# Mutations in a nanobody designed against GTP cyclohydrolase-2

The target is GTP cyclohydrolase-2 from *Nocardia cyriacigeorgica*.

Target sequence: MSTGLLVGLDASAHRLRRRGQDITVRVAELTDHDGRCTGHLLVIGTPTAGALVRLQFRCLYADLGWDDTKSSNRLTMALDRIQVAGSGVLVYVEQDGRGHGLIGLARHLHNTQHPESPRVAAELPDLRCYRQAAAAVATLGLGSVRLLTDNPAKIAALLRAGVHVTPISLTHHTPTATDTPSAKATVQDPPPLSARSRIER

Starting nanobody, numbered sequentially along the chain: EVQLVESGGGLVQPGGSLRLSCVGSGRMYSVSFMGWYRQAPGQEPEFLARINLVGTAEYADSVKGRFTISRDLAKSTVYLQMDYLKPEDTAVYYCNAFFLLRKSNAWGQGTQVTVSS

Structure prediction before any mutation:
């Protein structure tokens, strides 16, 4: 059942310099049920309830710095916000091309750039699996998060994993400094069983 | 499976201190919270403290400022430092591991803490 997080999270603690400031990072590997690495989870600082969270999916073209007209430094914007807040979580998942892989993305772009190609959707259908990333976030035990995304599928995945989510748009003004995490979003434990139940469990 | 073993309970005078330990074994790396509860005779169980995987702690108001939860992930151990103990702190103290994704708990056997002059 358990996937993606290592018992040695604290042992991975280190500092990285970003925009003139040191940030403390701890890293865990995400793995699928076969044990294959599917990404990484980075804990920045010491997040609490209501922490900023970014689910980032690999995009090789973005990693290479190639422009598009909506050139989204969404990862950079998310990291800037997390750094300003002093803590947060980044999940980086290896599902390029919206789950179609880089080749799928490339073929889609070819078709959109050749208008004679009929029946081409404006957007590449999203085949990404969000469940593992959401489970990894849920396992951290934050209870509630402020999720840096405009994608309803990412929001739904965290809600399904039992995390209370406040979505924060990266492409519009967002009141990040004024959003107060709800105390009701804290994960609640069941109480201990009564004396009658001490036979087992 | 996960097994939890508490230690550190005992008899202490009012104003004294005790440090409880809870050592986990088995599949501990899937645990989201480690925490402490207590139950006095004839009373409902009471949440005291818990710590999540990233190290953030939460406390019940009744013990805030007197009790401190901490952990050592490498040893699969969680601690409860209890200071300024009062007679009303007398109870059996239980360690808990909560698996958020499975919505299940593992419990220790409990350790008795008695605060009496």
């Amino acid at each position: 059942m358990s996937t993606g997080l290592l018992v040695g999270l604290d042992a991975s603690a280190h500092r990285l310099r970003r925009r003139g400031q040191d940030i403390t990072v701890r890293v865990a590997e995400l793995t699928d049920h076969d044990g294959r690495c599917t990404g990484h989870l980075l804990v920045i600082g010491t997040p609490t309830a209501g922490a900023l969270v970014r689910l980032q999916f690999r995009c090789l073209y973005a990693d290479l710095g190639w422009d598009d007209t909506k050139s989204s430094n969404r990862l950079t914007m998310a990291l800037d916000r997390i750094q300003v807040a002093g803590s947060g979580v980044l999940v980086y998942v290896e599902q390029d091309g919206r789950g179609h892989g880089l080749i799928g993305l490339a073929r889609h772009l070819h078709n959109t750039q050749h208008p004679e190609s009929p029946r081409v959707a404006a957007e590449l259908p999203d085949l990404r699996c969000y469940r593992q990333a959401a489970a990894a976030v849920a396992t951290l035990g934050l209870g509630s998060v402020r999720l840096l995304t405009d994608n309803p599928a990412k929001i739904a995945a965290l809600l399904r994993a039992g995390v209370h989510v406040t979505p924060i748009s990266l492409t519009h003004h967002t009141p990040t400094a004024t959003d107060t995490p709800s105390a009701k979003a804290t994960v609640q434990d069941p109480p201990p069983l009564s004396a009658r139940s001490r036979i087992e469990r | 499976e996960v097994q939890l073993v508490e230690s550190g309970g005992g008899l202490v005078q009012p104003g004294g201190s005790l440090r409880l330990s809870c050592v986990g074994s088995g599949r501990m790396y899937s645990v989201s919270f480690m925490g402490w509860y207590r139950q006095a005779p004839g009373q409902e169980p009471e949440f005291l403290a818990r710590i999540n995987l990233v190290g953030t702690a939460e406390y019940a108001d009744s013990v805030k400022g007197r009790f401190t939860i901490s952990r050592d992930l490498a040893k699969s151990t969680v601690y409860l430092q209890m200071d300024y103990l009062k007679p009303e702190d007398t109870a059996v103290y239980y360690c808990n591991a909560f698996f958020l994704l499975r919505k299940s708990n593992a419990w220790g056997q409990g350790t008795q803490v008695t605060v009496s002059s």

All structures and binding outcomes described here are computed predictions, and none has been measured.

## L100N

Per the model, L100N probably enhances recognition of the target over the starting design. Leu100, in the binder's CDR3 loop, only grazes target Ala138, whereas Asn100 forms a hydrogen bond to that residue's backbone. An accessible main chain offers an amide a partner that leucine cannot use, which plausibly explains the gain. The mutation is carried forward.

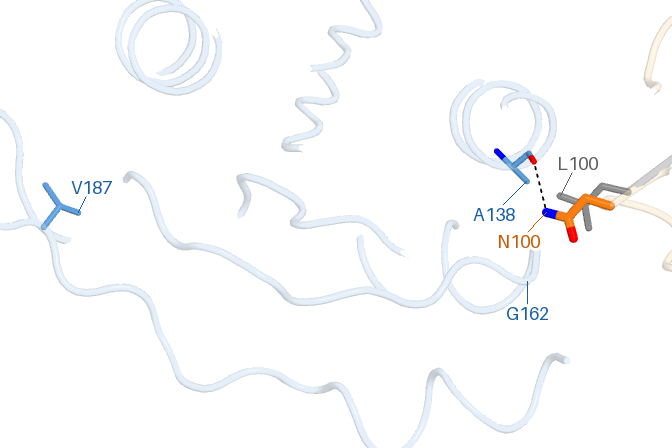
L100N near target Ala138, Gly162 and Val187, with the old side chain in gray, the new one in orange and target residues in blue. Here and below, any dashes link polar atoms that lie close in one sampled model; the discussion ignores those that don't recur across predictions.

## V54L

Relative to the best design so far, V54L is predicted to make the nanobody a poorer binder. In CDR2, Leu54 keeps valine's backbone hydrogen bond to target Arg26 and its contacts with target Val43, Pro47 and Leu140. However, its neighbors Asn52 and Thr56 lose their hydrogen bonds to the backbone of target Gly141 and Pro47, respectively. The longer side chain seems to fit at the expense of the surrounding loop, and new CDR3 contacts do not compensate. Val54 stays.

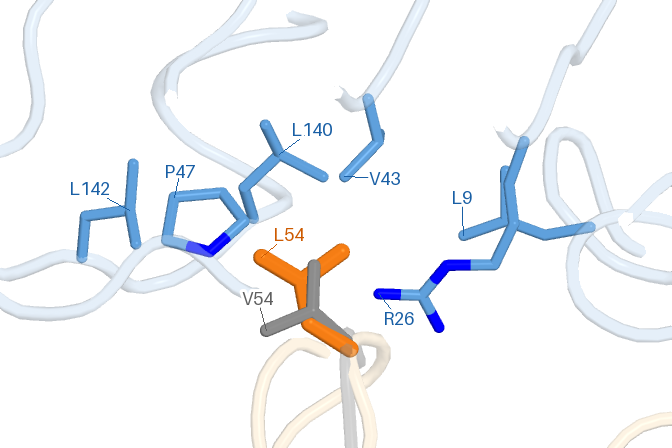
V54L among target Arg26, Val43, Pro47 and Leu140, with the old binder laid onto the new pose.

## L101F

L101F registers as a large loss for predicted binding. Leu101 in CDR3 rests against target Ala135, and Phe101 extends that contact to target Ala138 and Ala161. Elsewhere, binder Ser32 gains packing against target Thr139, while binder Val54 parts from target Pro47. The ring may be too bulky to sit comfortably against these helices, although the contacts alone do not explain so large a loss. Leucine is retained.

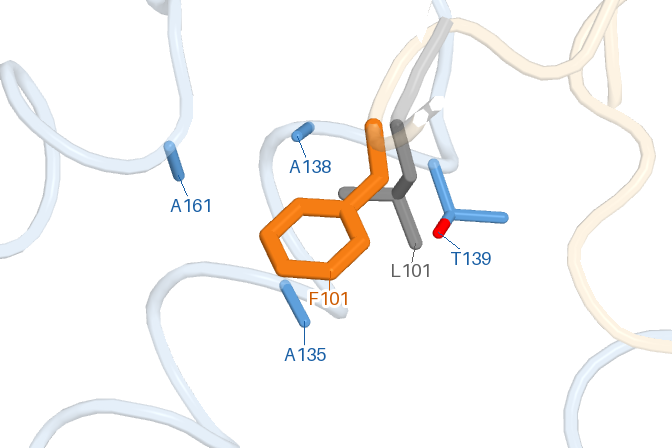
L101F beside target Ala135, Ala138, Thr139 and Ala161.

## Y29M

According to the model, Y29M probably leaves recognition of the target intact. Tyr29 in CDR1 has no consistent partner in the best design so far, and Met29 only brushes target Thr3, Gly4 and Val7. Exchanging one large, fairly nonpolar side chain for another appears to matter little at this edge of the interface. The mutation is not adopted.

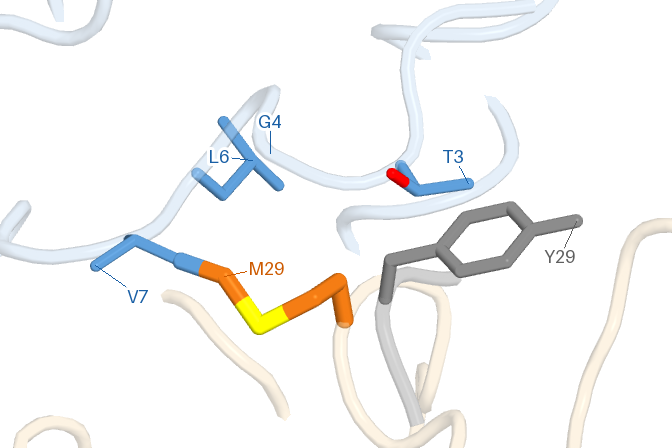
Y29M near target Thr3, Gly4, Leu6 and Val7.

## S32D

Compared with the best design so far, S32D is expected to give a far poorer binder. Ser32 in CDR1 hydrogen-bonds to the backbone of target Thr139, but with Asp32 the nanobody cannot be placed reliably on the target. A serine hydroxyl can donate a hydrogen bond to a carbonyl oxygen, whereas a carboxylate cannot and is also costly to bury. That is a reasonable explanation, though there is no dependable structure to check it against. Ser32 stays.

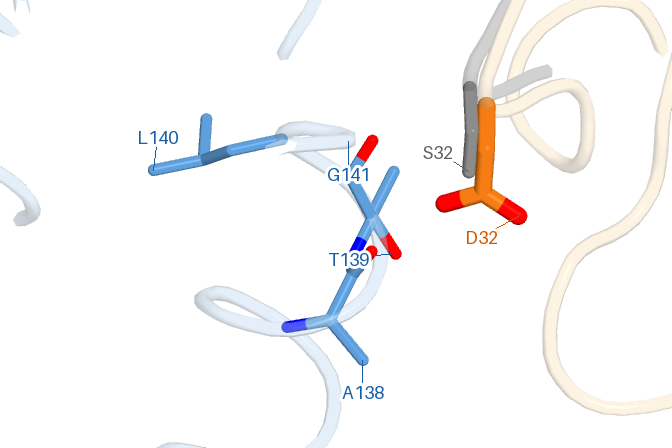
S32D laid onto the earlier design's pose, beside target Ala138, Thr139, Leu140 and Gly141.

## L101D

L101D amounts to a loss for predicted binding. Asp101 gives up leucine's contact with target Ala135 and finds no lasting replacement. The adjacent binder residue, Asn100, also loses its hydrogen bond to target Ala138. A short, charged side chain probably prefers water to this nonpolar patch, and its withdrawal may loosen the neighboring part of CDR3. The variant is set aside.

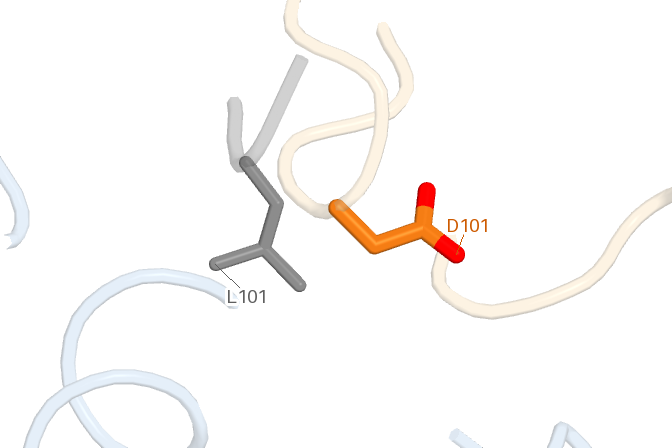
L101D with the old binder laid onto the new pose and no target residue close enough to be drawn.

## L101Q

In the model, L101Q probably impairs recognition of the target. Gln101 still lies against target Ala135, but the binder settles in a shifted position. Since a neutral amide also fares worse than leucine, charge is unlikely to be the only difficulty here. Together with the phenylalanine and aspartate variants, this suggests a preference for an aliphatic side chain of moderate size. Leu101 remains.

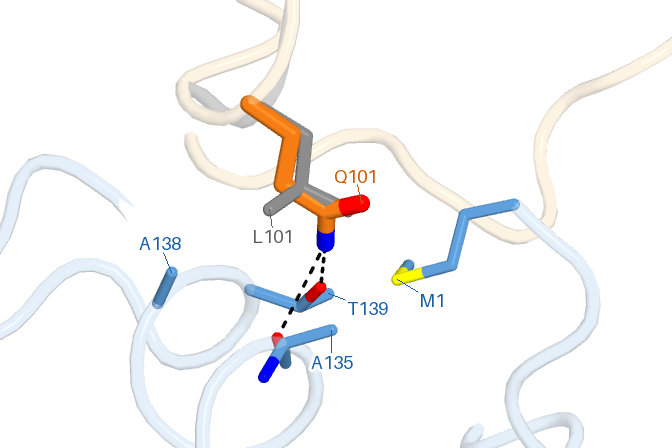
L101Q near target Met1, Ala135, Ala138 and Thr139, with the old binder laid onto the new pose.

## S30G/T56N

Relative to the best design so far, S30G/T56N is predicted to make the nanobody a better binder. In CDR1, Gly30 skims target Thr139 just as serine does. In CDR2, Asn56 preserves threonine's hydrogen bond to the backbone of target Pro47 and its contact with target Thr48, while binder Val54 loses its contact with Pro47.

These contacts do not account for the improvement. Glycine may ease the conformation of CDR1, or asparagine may offer better bonding geometry, but neither mutation is tested alone. Both are carried forward alongside L100N.

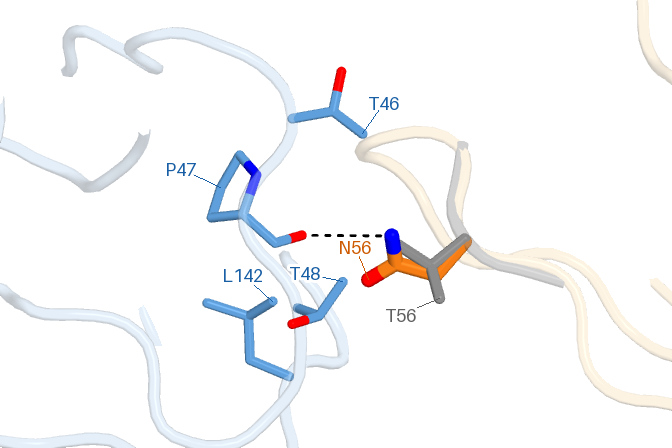
T56N beside target Thr46, Pro47, Thr48 and Leu142, with the old binder laid onto the new pose.

## N52L

N52L comes out as a large loss for computed binding. Asn52 in CDR2 both lies against target Gly141 and hydrogen-bonds to its backbone. Leu52 keeps the contact and reaches target Val187, but cannot form the bond. The binder shifts, and its Phe33, Leu53 and Val54 lose contact with target Gly141, Leu140 and Val43, respectively. New contacts from binder Leu73 and Asn100 do not make up the difference. The amide of Asn52 appears to hold its nonpolar neighbors in register, and it is kept.

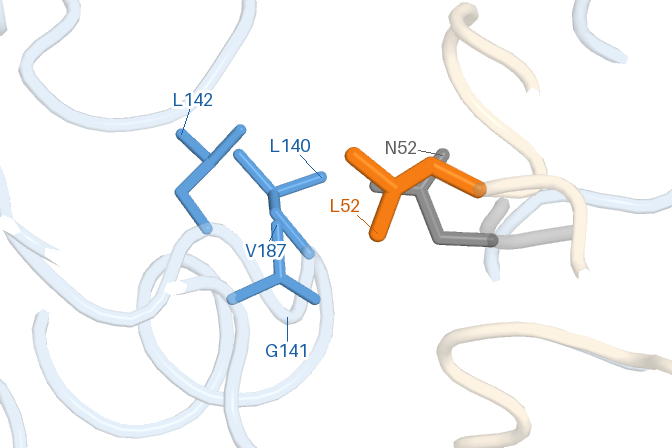
N52L beside target Leu140, Gly141, Leu142 and Val187.

## R50F

Per the model, R50F probably weakens recognition of the target. Arg50 in CDR2 makes only glancing contact with target Gln188 and Asp189, and Phe50 keeps just a faint contact with Asp189. The arginine forms a salt bridge with that aspartate in the starting design, so its positive charge may still help when the pair is less closely engaged. A phenyl ring offers no comparable attraction. Arg50 stays.

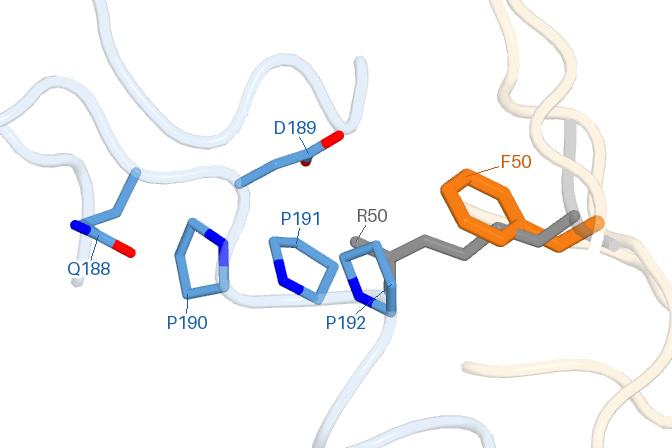
R50F near the target segment from Gln188 to Pro192.

## N52L/L101W

Against the best design so far, N52L/L101W is predicted to give a far poorer binder. The mutations replace Asn52, which bonds to the backbone of target Gly141, and Leu101, which rests on target Ala135. No trustworthy arrangement of the complex emerges. N52L is already very damaging alone, so the share due to tryptophan is unknown, although the phenylalanine variant gives reason to doubt a large ring at position 101. Neither mutation is kept.

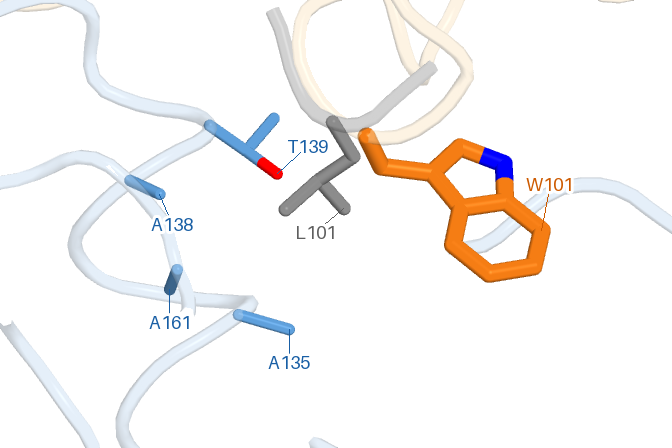
L101W laid onto the earlier design's pose, near target Ala135, Ala138, Thr139 and Ala161.

## E58Q

E58Q is essentially neutral for predicted binding. Glu58 in CDR2 has no stable contact with the target, whereas Gln58 meets target Val187. Binder Asn105 and Trp107 also pick up contacts with target Pro191 and Leu193, respectively. All of these partners lie in the target's proline-rich C-terminal stretch, which may be too mobile for extra packing to count for much. Glu58 is retained.

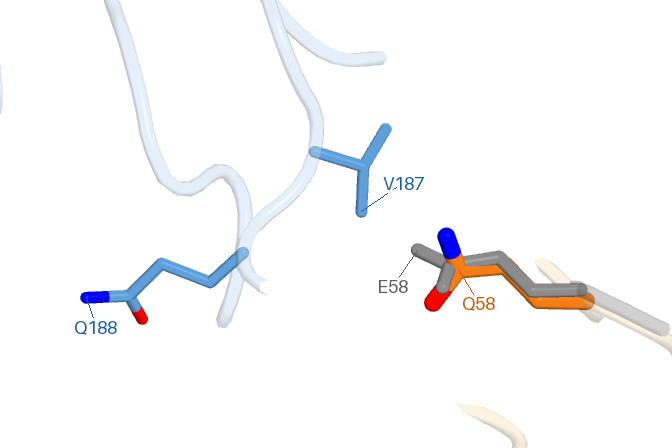
E58Q beside target Val187 and Gln188.

## G30E/N52S

The model indicates that G30E/N52S probably impairs recognition severely. Glu30, like glycine, only skims target Thr139. Ser52 loses both the hydrogen bond and the packing that asparagine makes with target Gly141, leaving a marginal contact with target Leu140. The binder shifts and gains contacts with target Pro191 and Leu193.

Serine may be too short to reach the backbone as asparagine does. This agrees with N52L, which removes the same bond, but a contribution from Glu30 cannot be excluded. Both mutations are dropped.

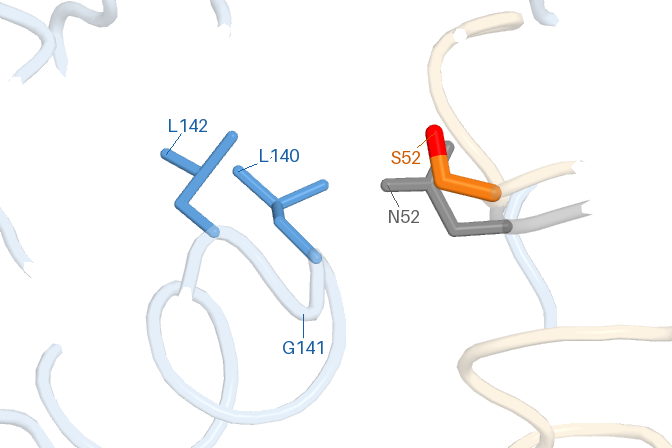
N52S beside target Leu140, Gly141 and Leu142.

## V54H

Relative to the best design so far, V54H is expected to make the nanobody a much poorer binder. Val54 nestles against target Val43 and Leu140 while its backbone bonds to target Arg26. With His54, the model finds no convincing placement for the binder. Histidine is both larger and more polar than valine, and the milder loss with leucine suggests that this nonpolar site has little spare room. Valine stays.

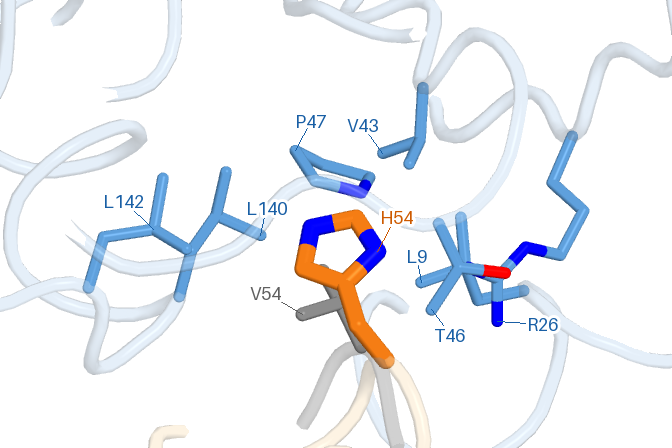
V54H laid onto the earlier design's pose, among target residues including Arg26, Val43, Pro47 and Leu140.

## R27K/F33V

R27K/F33V counts as a loss for modelled binding. Both positions lie in CDR1. Lys27 gives up arginine's slight contact with target Met1. Phe33 covers target Gly141, whereas Val33 meets target Val187 instead, and the binder shifts. Glycine leaves the main chain open to a flat ring, so losing phenylalanine is a plausible cause, although this variant alone cannot separate the two mutations. Neither is carried forward.

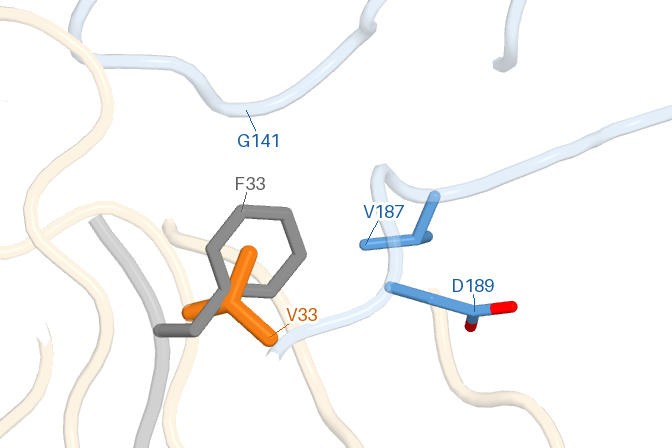
F33V near target Gly141, Val187 and Asp189.

## Y29D

Per the model, Y29D probably enhances recognition of the target. In the best design so far, Tyr29 in CDR1 leans on target Ser2 and Thr3, while Asp29 merely grazes Thr3. The gain therefore comes with less contact, and no new bond explains it. Since methionine makes little difference here, a small, well-hydrated side chain may simply suit this rim position better than a bulky one. The mutation is carried forward.

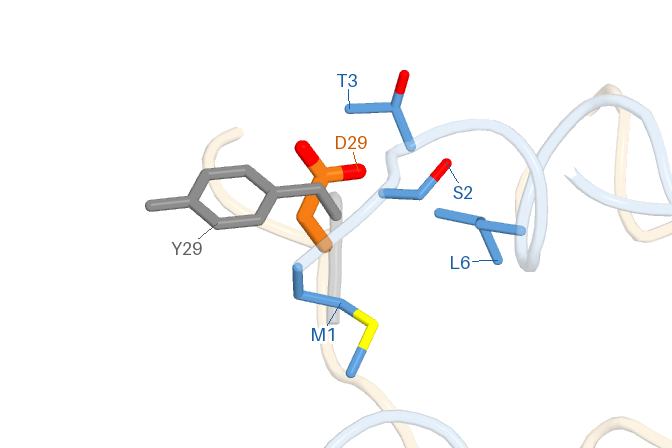
Y29D near target Met1, Ser2, Thr3 and Leu6.

## R27K/Y59F

Compared with the best design so far, R27K/Y59F is predicted to give an equivalent binder. Neither position 27 in CDR1 nor position 59 in CDR2 engages the target consistently, before or after these conservative changes. The apparent tolerance of Lys27 also points to F33V as the likelier source of the loss in R27K/F33V. The variant is not adopted.

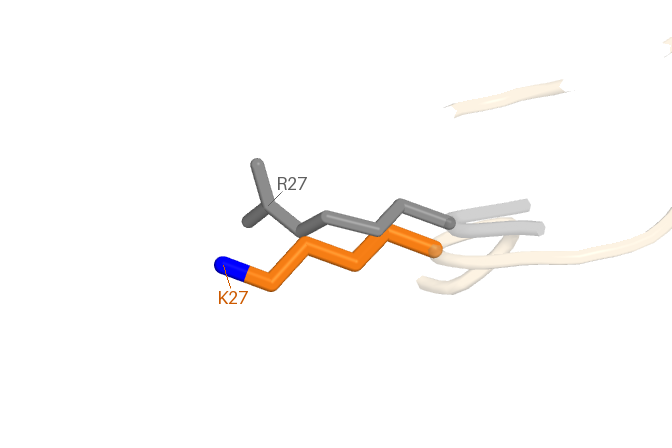
R27K, with no target residue close enough to be drawn.

## Y29D/S30G/T56N/L100N

The best design overall carries Y29D/S30G/T56N/L100N. Its predicted binding is far better than that of the starting nanobody, and its interface is modelled with moderate confidence.

Final sequence: EVQLVESGGGLVQPGGSLRLSCVGSGRMDGVSFMGWYRQAPGQEPEFLARINLVGNAEYADSVKGRFTISRDLAKSTVYLQMDYLKPEDTAVYYCNAFFNLRKSNAWGQGTQVTVSS

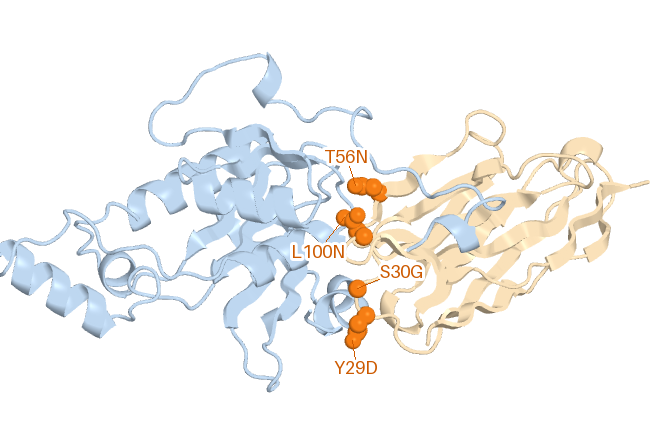
The whole final complex, with the target in pale blue, the binder in pale orange and the side chains that differ from the start as orange spheres.

## What the target asks of a binder

The predictions favor compact, neutral polar side chains that bond to the target's backbone. Binder Ser32, Asn52, Asn56 and Asn100 pair in this way with target Thr139, Gly141, Pro47 and Ala138, respectively. Single mutations support this preference at positions 32, 52 and 100, whereas Asn56 is favored only as part of a pair with Gly30.

Around these bonds, the predictions favor closely fitted nonpolar groups: a small branched Val54 against target Val43 and Leu140, an aliphatic Leu101 on target Ala135, and probably an aromatic Phe33 over target Gly141. Binder Leu53 adds contacts with target Leu5, Leu6, Thr139 and Leu140, and framework Arg71 forms a salt bridge with target Asp10, though neither is varied. Toward the rim, the binder fares better with arginine than phenylalanine at position 50, and with aspartate than tyrosine at position 29.

The changes to avoid, by the same predictions, are a carboxylate at binder position 32, loss of the amide at 52, larger side chains at 54, and aromatic or polar ones at 101. Added contact alone is a poor guide, particularly along the target's C-terminal stretch, and it brings no predicted benefit in the variants that give up a hydrogen bond to the target's backbone.